The target is an Rrf2 family transcriptional regulator from Rhizobium radiobacter. Its site is a largely helical surface that brings residues near the start of the chain together with residues near its end.

Target sequence: MYITSKSETAIRLLVFHAGRGRPLEPISTKEAAAALGTSADYLRYVSRILSYRGYLIAIKGRGFYLGRNPAEIPIACVLKITQRRTIEYGLVIQDMPKSIFSQFLEEKMGTGTMYFSYALSDLVSDWIAPLSPDR

The binder is a nanobody, with this starting sequence: QVQLVESGGRLVQTGGSLRLSCAASGDTSNIAMMGWFRQAPGKEREFVAAISVLLGIMYYADSVAGRFTISRDNAKNTVALQMNSLKPEDTAIYYCAARDRDSPNGPYRYWGQGTQVTVSS

Residues are numbered sequentially along each chain, without an antibody numbering scheme. Every structure here is predicted, and every binding outcome is computed from those structures rather than measured.

At the start, the binder's CDR2 loop lies against target residues including Arg12, Val15, Phe16 and Phe101, while CDR1 and CDR3 meet the target's Trp127 to Ala129. Each candidate is made from the best design so far, called the parent, and compared with it.

What does L54N, in CDR2, do to the starting design?

Result: Predicted affinity decreases sharply, and the mutation is dropped. The binder's Leu54 sits against the target's Ile100, Phe101, Phe104 and Trp127, whereas the candidate cannot be placed reliably. Asparagine is similar in size but polar, so it probably gives up hydrogen bonds to water with little return from this hydrophobic cluster.

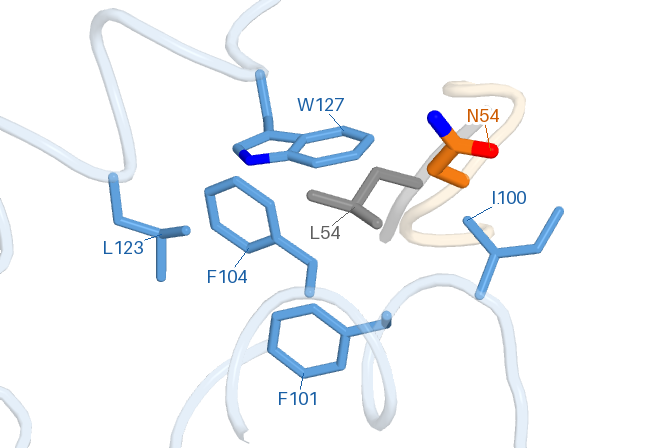
L54N is shown with the old side chain in gray, the new one in orange, and target residues Ile100, Phe101, Phe104, Leu123 and Trp127 in blue. Throughout, dashed lines are the polar contacts of just the one model drawn; only those that persist from model to model count as bonds in the text.

How does a charge reversal in CDR3, R101E, fare?

Result: There is a large decrease in predicted affinity, so the parent stays. The binder's Arg101 rests on the target's Trp127, and with glutamate no dependable complex emerges. Arginine's flat, positive end can lie favorably over an aromatic ring, an interaction that a shorter, negative side chain is unlikely to replace.

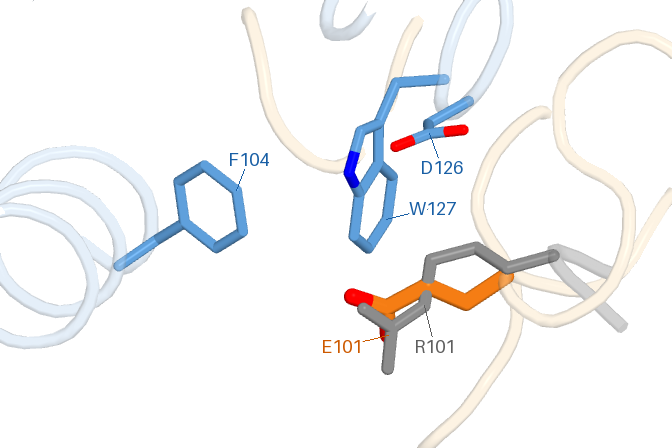
R101E is laid onto the parent's pose beside target residues Phe104, Asp126 and Trp127.

What follows from M33I, which exchanges one hydrophobic residue for another in CDR1?

Result: Predicted affinity decreases, and methionine stays. The binder's Met33 touches the target's Ile128 and Ala129, but the candidate's placement is uncertain. Isoleucine branches next to the backbone and may be unable to follow this surface as flexible methionine does.

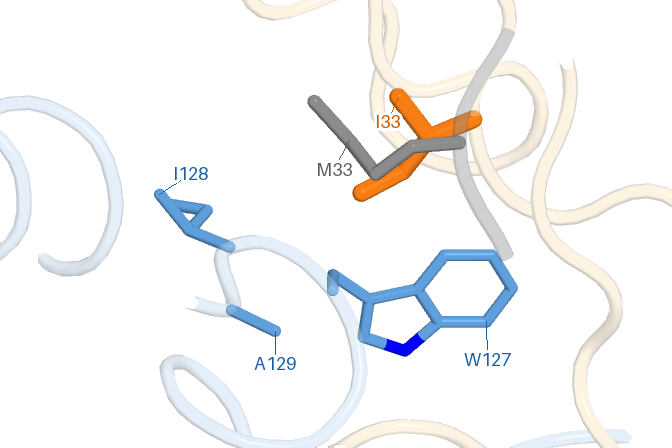
M33I appears with target residues Trp127, Ile128 and Ala129.

What happens when Y59F removes a hydroxyl group from CDR2?

Result: Predicted affinity increases, and this candidate becomes the parent. The binder's Phe59 meets the same target residues as the tyrosine: Phe16, Ile128 and Leu131. The contacts alone do not explain the gain, though such nonpolar neighbors may prefer a ring without a polar group.

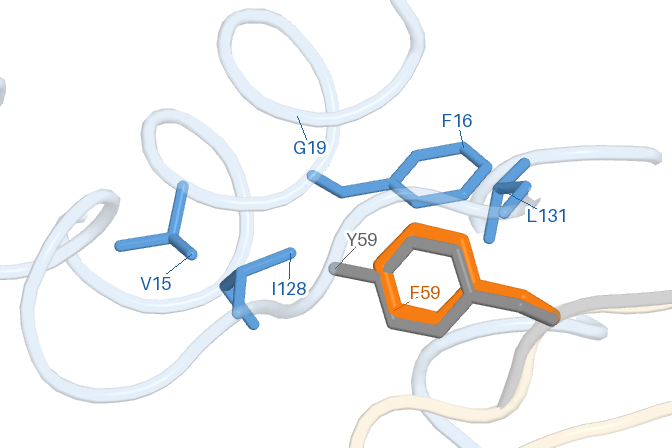
Y59F is drawn among target residues Val15, Phe16, Gly19, Ile128 and Leu131.

With Phe59 in the binder, what is the effect of D102S in CDR3?

Result: The mutation increases predicted affinity and is carried forward. Neither aspartate nor serine holds a lasting contact with the target here. However, the binder's Arg99 gains a hydrogen bond to the backbone of the target's Asp126 and settles against its Ile128. Removing a negative charge may let the loop sit more comfortably near that acidic target residue.

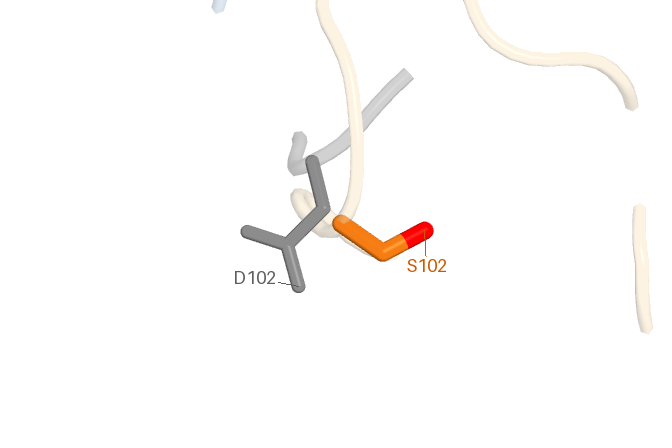
D102S is shown with no target residue near enough to draw.

How does A32M/I57T/Y108T, with a mutation in each CDR, compare with the parent?

Result: Predicted affinity decreases greatly, and none of the mutations is kept. In the parent, binder Ala32 touches target Trp127, binder Ile57 lies against target Arg12, Val15 and Phe16, and binder Tyr108 meets target Ala129. The candidate has no trustworthy pose. Added bulk at 32, polarity at 57 or the missing ring at 108 could each contribute.

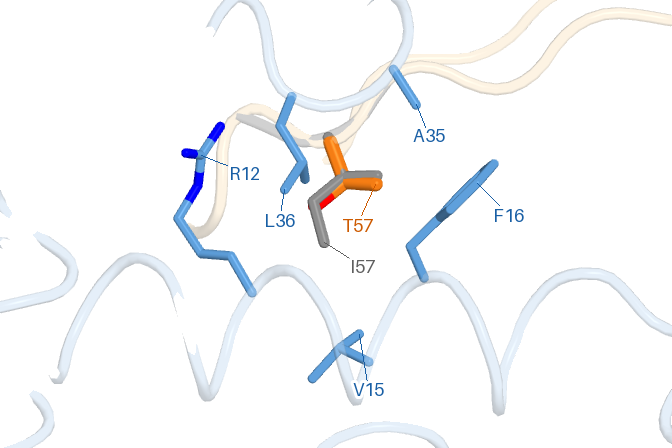
I57T is laid onto the parent's pose with target residues Arg12, Val15, Phe16, Ala35 and Leu36.

Which way does I31T, in CDR1, move the prediction?

Result: Predicted affinity decreases, leaving the parent in place. Both side chains only graze the target's Trp127, and the losses appear in CDR3. Binder Arg99 loses its hydrogen bond to the backbone of target Asp126, and binder Asn105 loses its backbone hydrogen bond and packing with target Ser125. The isoleucine may help support the neighboring loop.

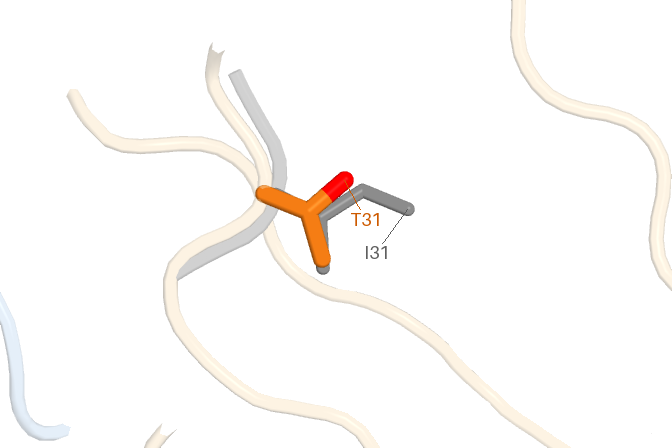
I31T is shown without target residues, as none lies close enough.

What comes of M33Y/L55F/R99Y, which puts an aromatic ring into each CDR?

Result: A large decrease in predicted affinity rules out the set. In the parent, binder Met33 and Arg99 both touch target Ile128 and Ala129, and the arginine also hydrogen bonds to the target backbone at Ser125 and Asp126. Binder Leu55 fits against target Val15, Phe101 and Trp127. No reliable arrangement is found for the candidate. The rings may crowd the interface, but their separate effects cannot be read from this combination.

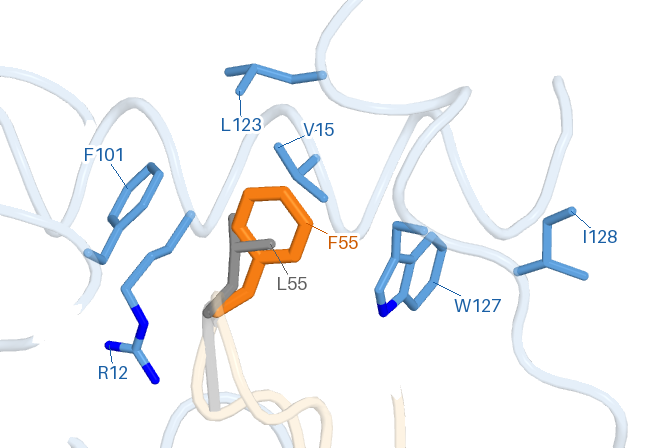
L55F appears with target residues Arg12, Val15, Phe101, Leu123, Trp127 and Ile128.

What does D100E do by lengthening an acidic side chain in CDR3?

Result: It decreases predicted affinity, and the parent is retained. Neither residue makes a persistent target contact. Elsewhere, hydrogen bonds disappear between binder Arg99 and the backbone of target Asp126, and between binder Asn105 and target Ser125. The extra length may disturb the loop shape that this parent uses.

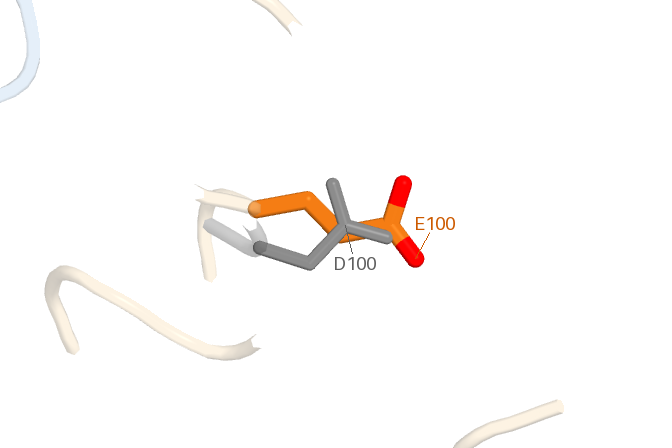
D100E is shown with no target residue within drawing range.

How does the design respond to R99L/R101M/N105S, all in CDR3?

Result: Its predicted affinity decreases steeply, and the candidate is set aside. The parent uses Arg99 to hydrogen bond to the target backbone, Arg101 to cover target Trp127, and Asn105 to hydrogen bond to target Ser125. The candidate's binding position is unresolved. Leucine cannot reproduce arginine's side-chain hydrogen bonds, which is one plausible cause, although no mutation is isolated here.

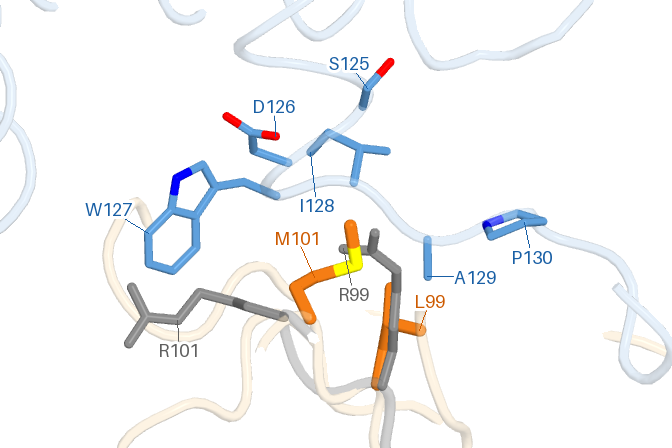
R99L/R101M is laid onto the parent's pose beside target residues Ser125 through Pro130.

What is the outcome of A32F in CDR1?

Result: Predicted affinity decreases by a wide margin, so alanine stays. The binder's Phe32 keeps the contact with target Trp127 and adds target Ala129, while binder Leu55 gains target Ile128. However, binder Met33 leaves that same Ile128, framework Phe47 leaves target Leu131, and binder Arg99 loses its hydrogen bond to the backbone of target Ser125. The ring seems to make room for itself by displacing other parts of the interface.

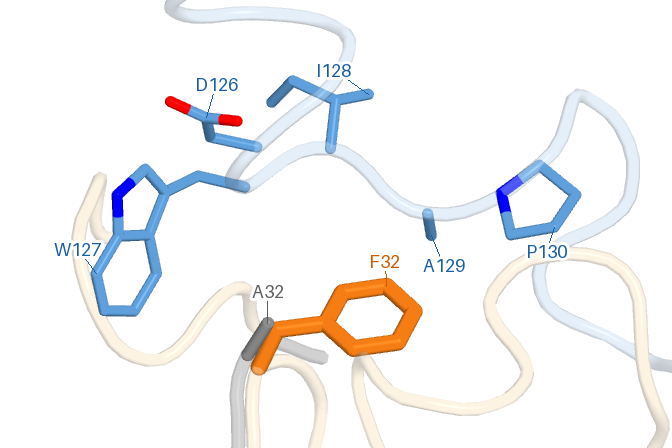
A32F is drawn beside target residues Asp126 through Pro130.

What happens with I57G in CDR2?

Result: The decrease in predicted affinity is large, and the parent stands. Glycine removes the side chain that lies against the target's Arg12, Val15 and Phe16, and the candidate cannot be positioned with confidence. Lost hydrophobic packing and a looser backbone are both likely costs. The earlier combination containing I57T is consistent with a need for nonpolar bulk here.

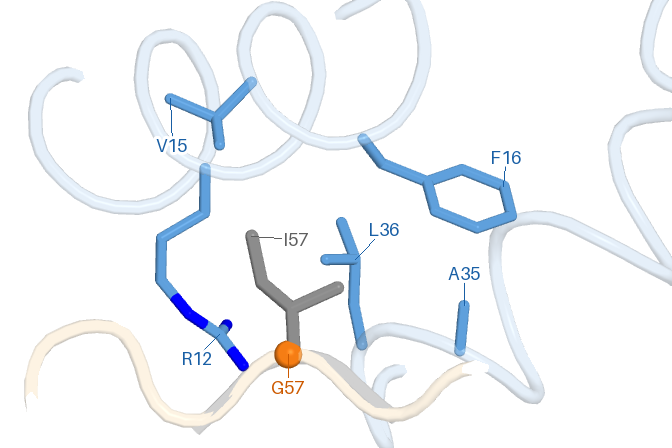
I57G is laid onto the parent's pose near target residues Arg12, Val15, Phe16, Ala35 and Leu36.

How does the CDR2 mutation L55F behave on its own?

Result: Predicted affinity decreases strongly, and leucine is kept. Like leucine, the binder's Phe55 hydrogen bonds through its backbone to target Arg12 and touches target Val15, Phe101 and Trp127. It also adds packing against target Arg12 and Leu123, so lost contacts do not explain the outcome. The ring may fit with strain in a space better shaped for leucine.

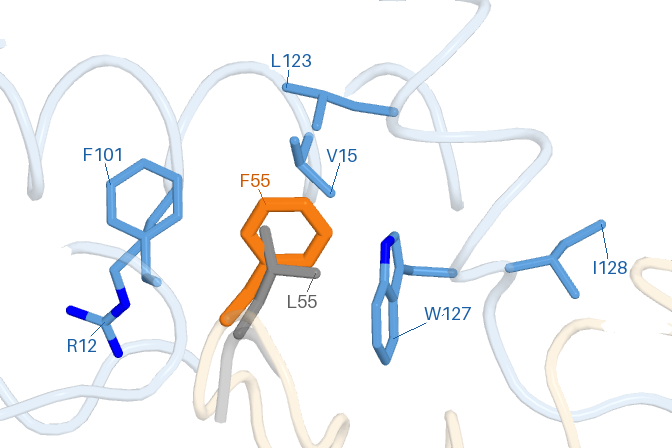
L55F is shown among target residues Arg12, Val15, Phe101, Leu123, Trp127 and Ile128.

What does removing a hydroxyl from CDR3 with Y108F do?

Result: Predicted affinity decreases, and tyrosine remains. Either ring touches the target's Ala129, but binder Arg99 loses its packing against target Ile128, and binder Asn105 loses a hydrogen bond to target Ser125. This hydroxyl may help organize CDR3, which would explain why the same substitution has opposite effects at binder positions 59 and 108.

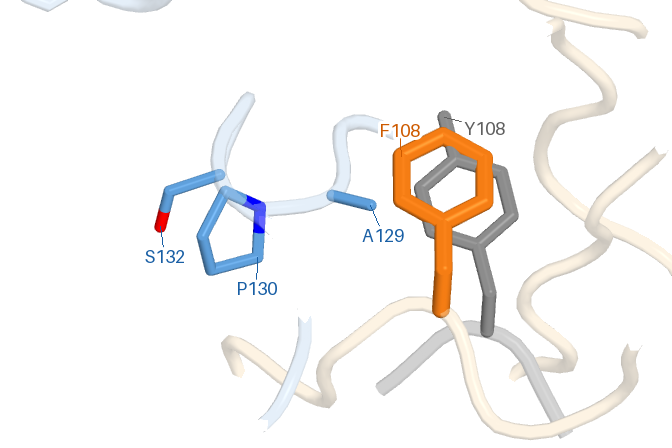
Y108F appears with target residues Ala129, Pro130 and Ser132.

How does D100E/N105S/P107E, in CDR3, compare with the parent?

Result: Predicted affinity increases, and all three mutations enter the new parent. The binder's Glu100 has no stable target contact, its Ser105 gives up asparagine's bonds to target Ser125 and only brushes target Pro130, and its Glu107 lacks proline's faint touch on target Arg135. Binder Met33, Phe37 and Phe47 also lose packing with target Ala129, Pro133 and Leu131, respectively.

The gain appears at the binder's Ser102, which now hydrogen bonds to target Asp126, both backbone to backbone and through a side chain. A rearranged loop probably accounts for the improvement. No single mutation can take the credit, and D100E alone is unfavorable, so the effect of a set can differ from that of one member.

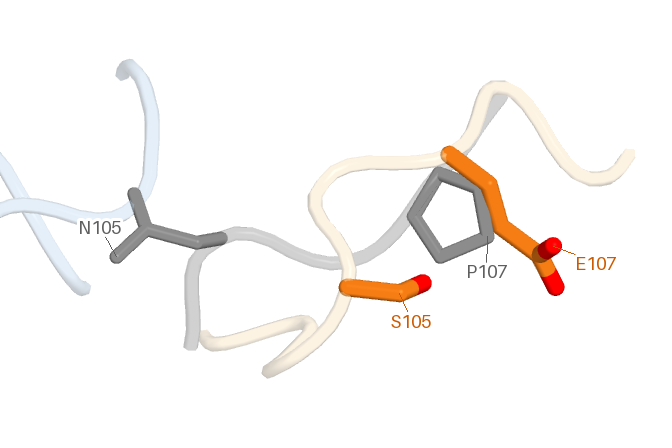
N105S/P107E is shown with the old binder laid onto the new pose and no target residue close enough to draw.

What follows when S102T adds a methyl group in CDR3?

Result: Predicted affinity decreases sharply, so serine stays. The binder's Thr102 holds none of serine's hydrogen bonds to target Asp126, and a new contact between binder Leu55 and target Trp127 does not compensate. Branching near the backbone may prevent the close approach that those bonds require.

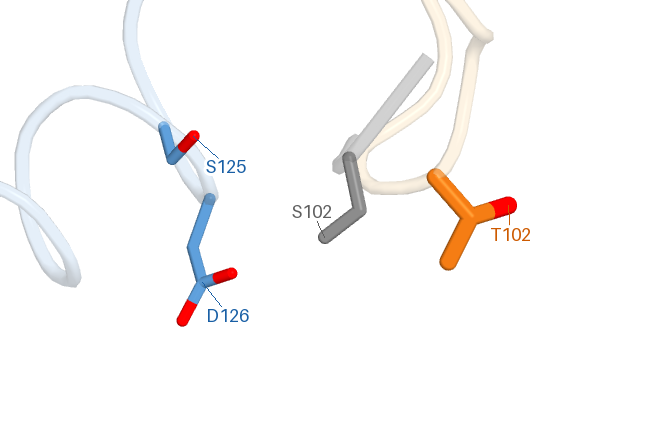
S102T is drawn with target residues Ser125 and Asp126.

What is the effect of S103K at the neighboring CDR3 position?

Result: This mutation decreases predicted affinity and is not kept. The binder's Ser103 lightly touches target Pro130, while lysine finds no consistent partner. Binder Leu55 gains target Trp127, the backbone of binder Gly56 bonds to target Arg12, and binder Asp62 forms a salt bridge with target Arg22. Yet the bonds between binder Ser102 and target Asp126 vanish, which suggests that they outweigh these additions.

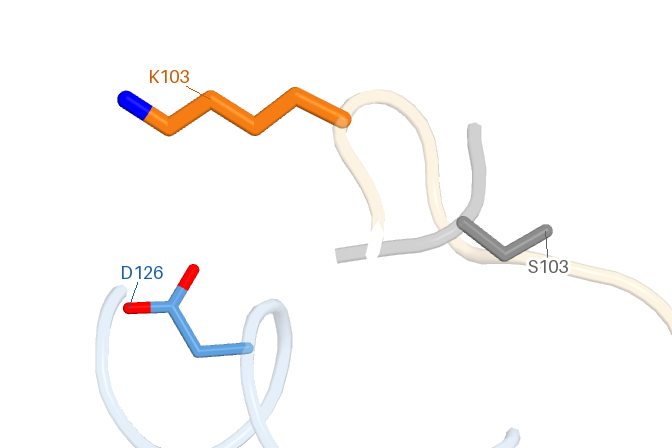
S103K is shown near target Asp126, with the old binder laid onto the new pose.

How does F59V, in CDR2, fare?

Result: A large decrease in predicted affinity leaves the parent unchanged. The binder's Phe59 spans target Phe16 and Ile128, whereas valine holds neither. Binder Met33 also loses target Ile128, and binder Ile57 loses target Arg12. New contacts from binder Phe47 to target Pro133 and from the backbone of binder Gly56 to target Arg12 do not make up the difference. The position appears to need a ring's reach as well as hydrophobicity.

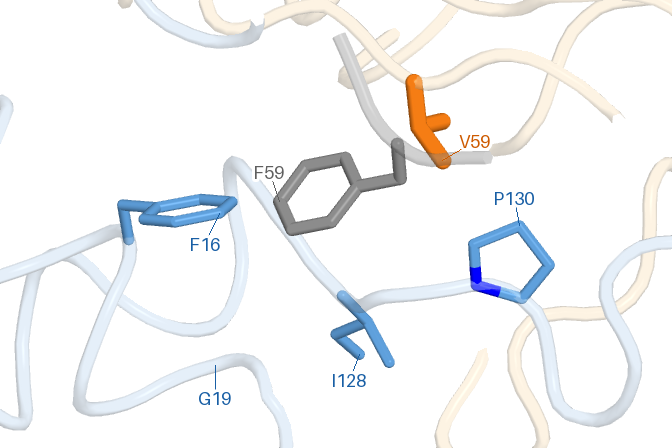
F59V appears with target residues Phe16, Gly19, Ile128 and Pro130.

The best design overall carries Y59F/D100E/D102S/N105S/P107E. Its predicted affinity is much higher than that of the starting design, and its interface is modelled with confidence.

Final sequence: QVQLVESGGRLVQTGGSLRLSCAASGDTSNIAMMGWFRQAPGKEREFVAAISVLLGIMFYADSVAGRFTISRDNAKNTVALQMNSLKPEDTAIYYCAARERSSPSGEYRYWGQGTQVTVSS

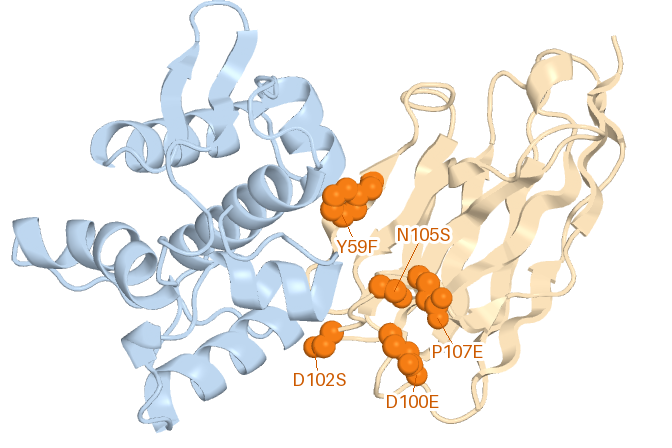
The whole final complex is shown with the target in pale blue, the binder in pale orange, and side chains that differ from the start as orange spheres.

Against this target, the predictions favor a closely fitted, hydrophobic CDR2. Binder Leu54 meets the cluster of target Ile100, Phe101, Phe104 and Trp127, binder Leu55 and Ile57 cover the surface around target Val15, and binder Phe59 bridges target Phe16 and Ile128. Backbone hydrogen bonds from binder Leu55 and Met58 to target Arg12 and Ala35, respectively, accompany this packing.

Along the target's Asp126 to Ile128, the favored binder residues are a small Ala32, a flexible Met33, Arg99 to bond with the target backbone, Arg101 to lie on the tryptophan, and an unbranched Ser102 to bond with the aspartate. That last pairing appears when binder Glu100, Ser105 and Glu107 are present together. The binder's Ile31 and Tyr108 are also worth keeping, possibly as supports for CDR3.

The predictions disfavor polarity at binder position 54, aromatic bulk at 32 or 55, smaller side chains at 57 or 59, negative charge at 101, branching next to the backbone at 33 or 102, and lysine at 103. Added contacts do little for predicted affinity when they come at the expense of the existing fit.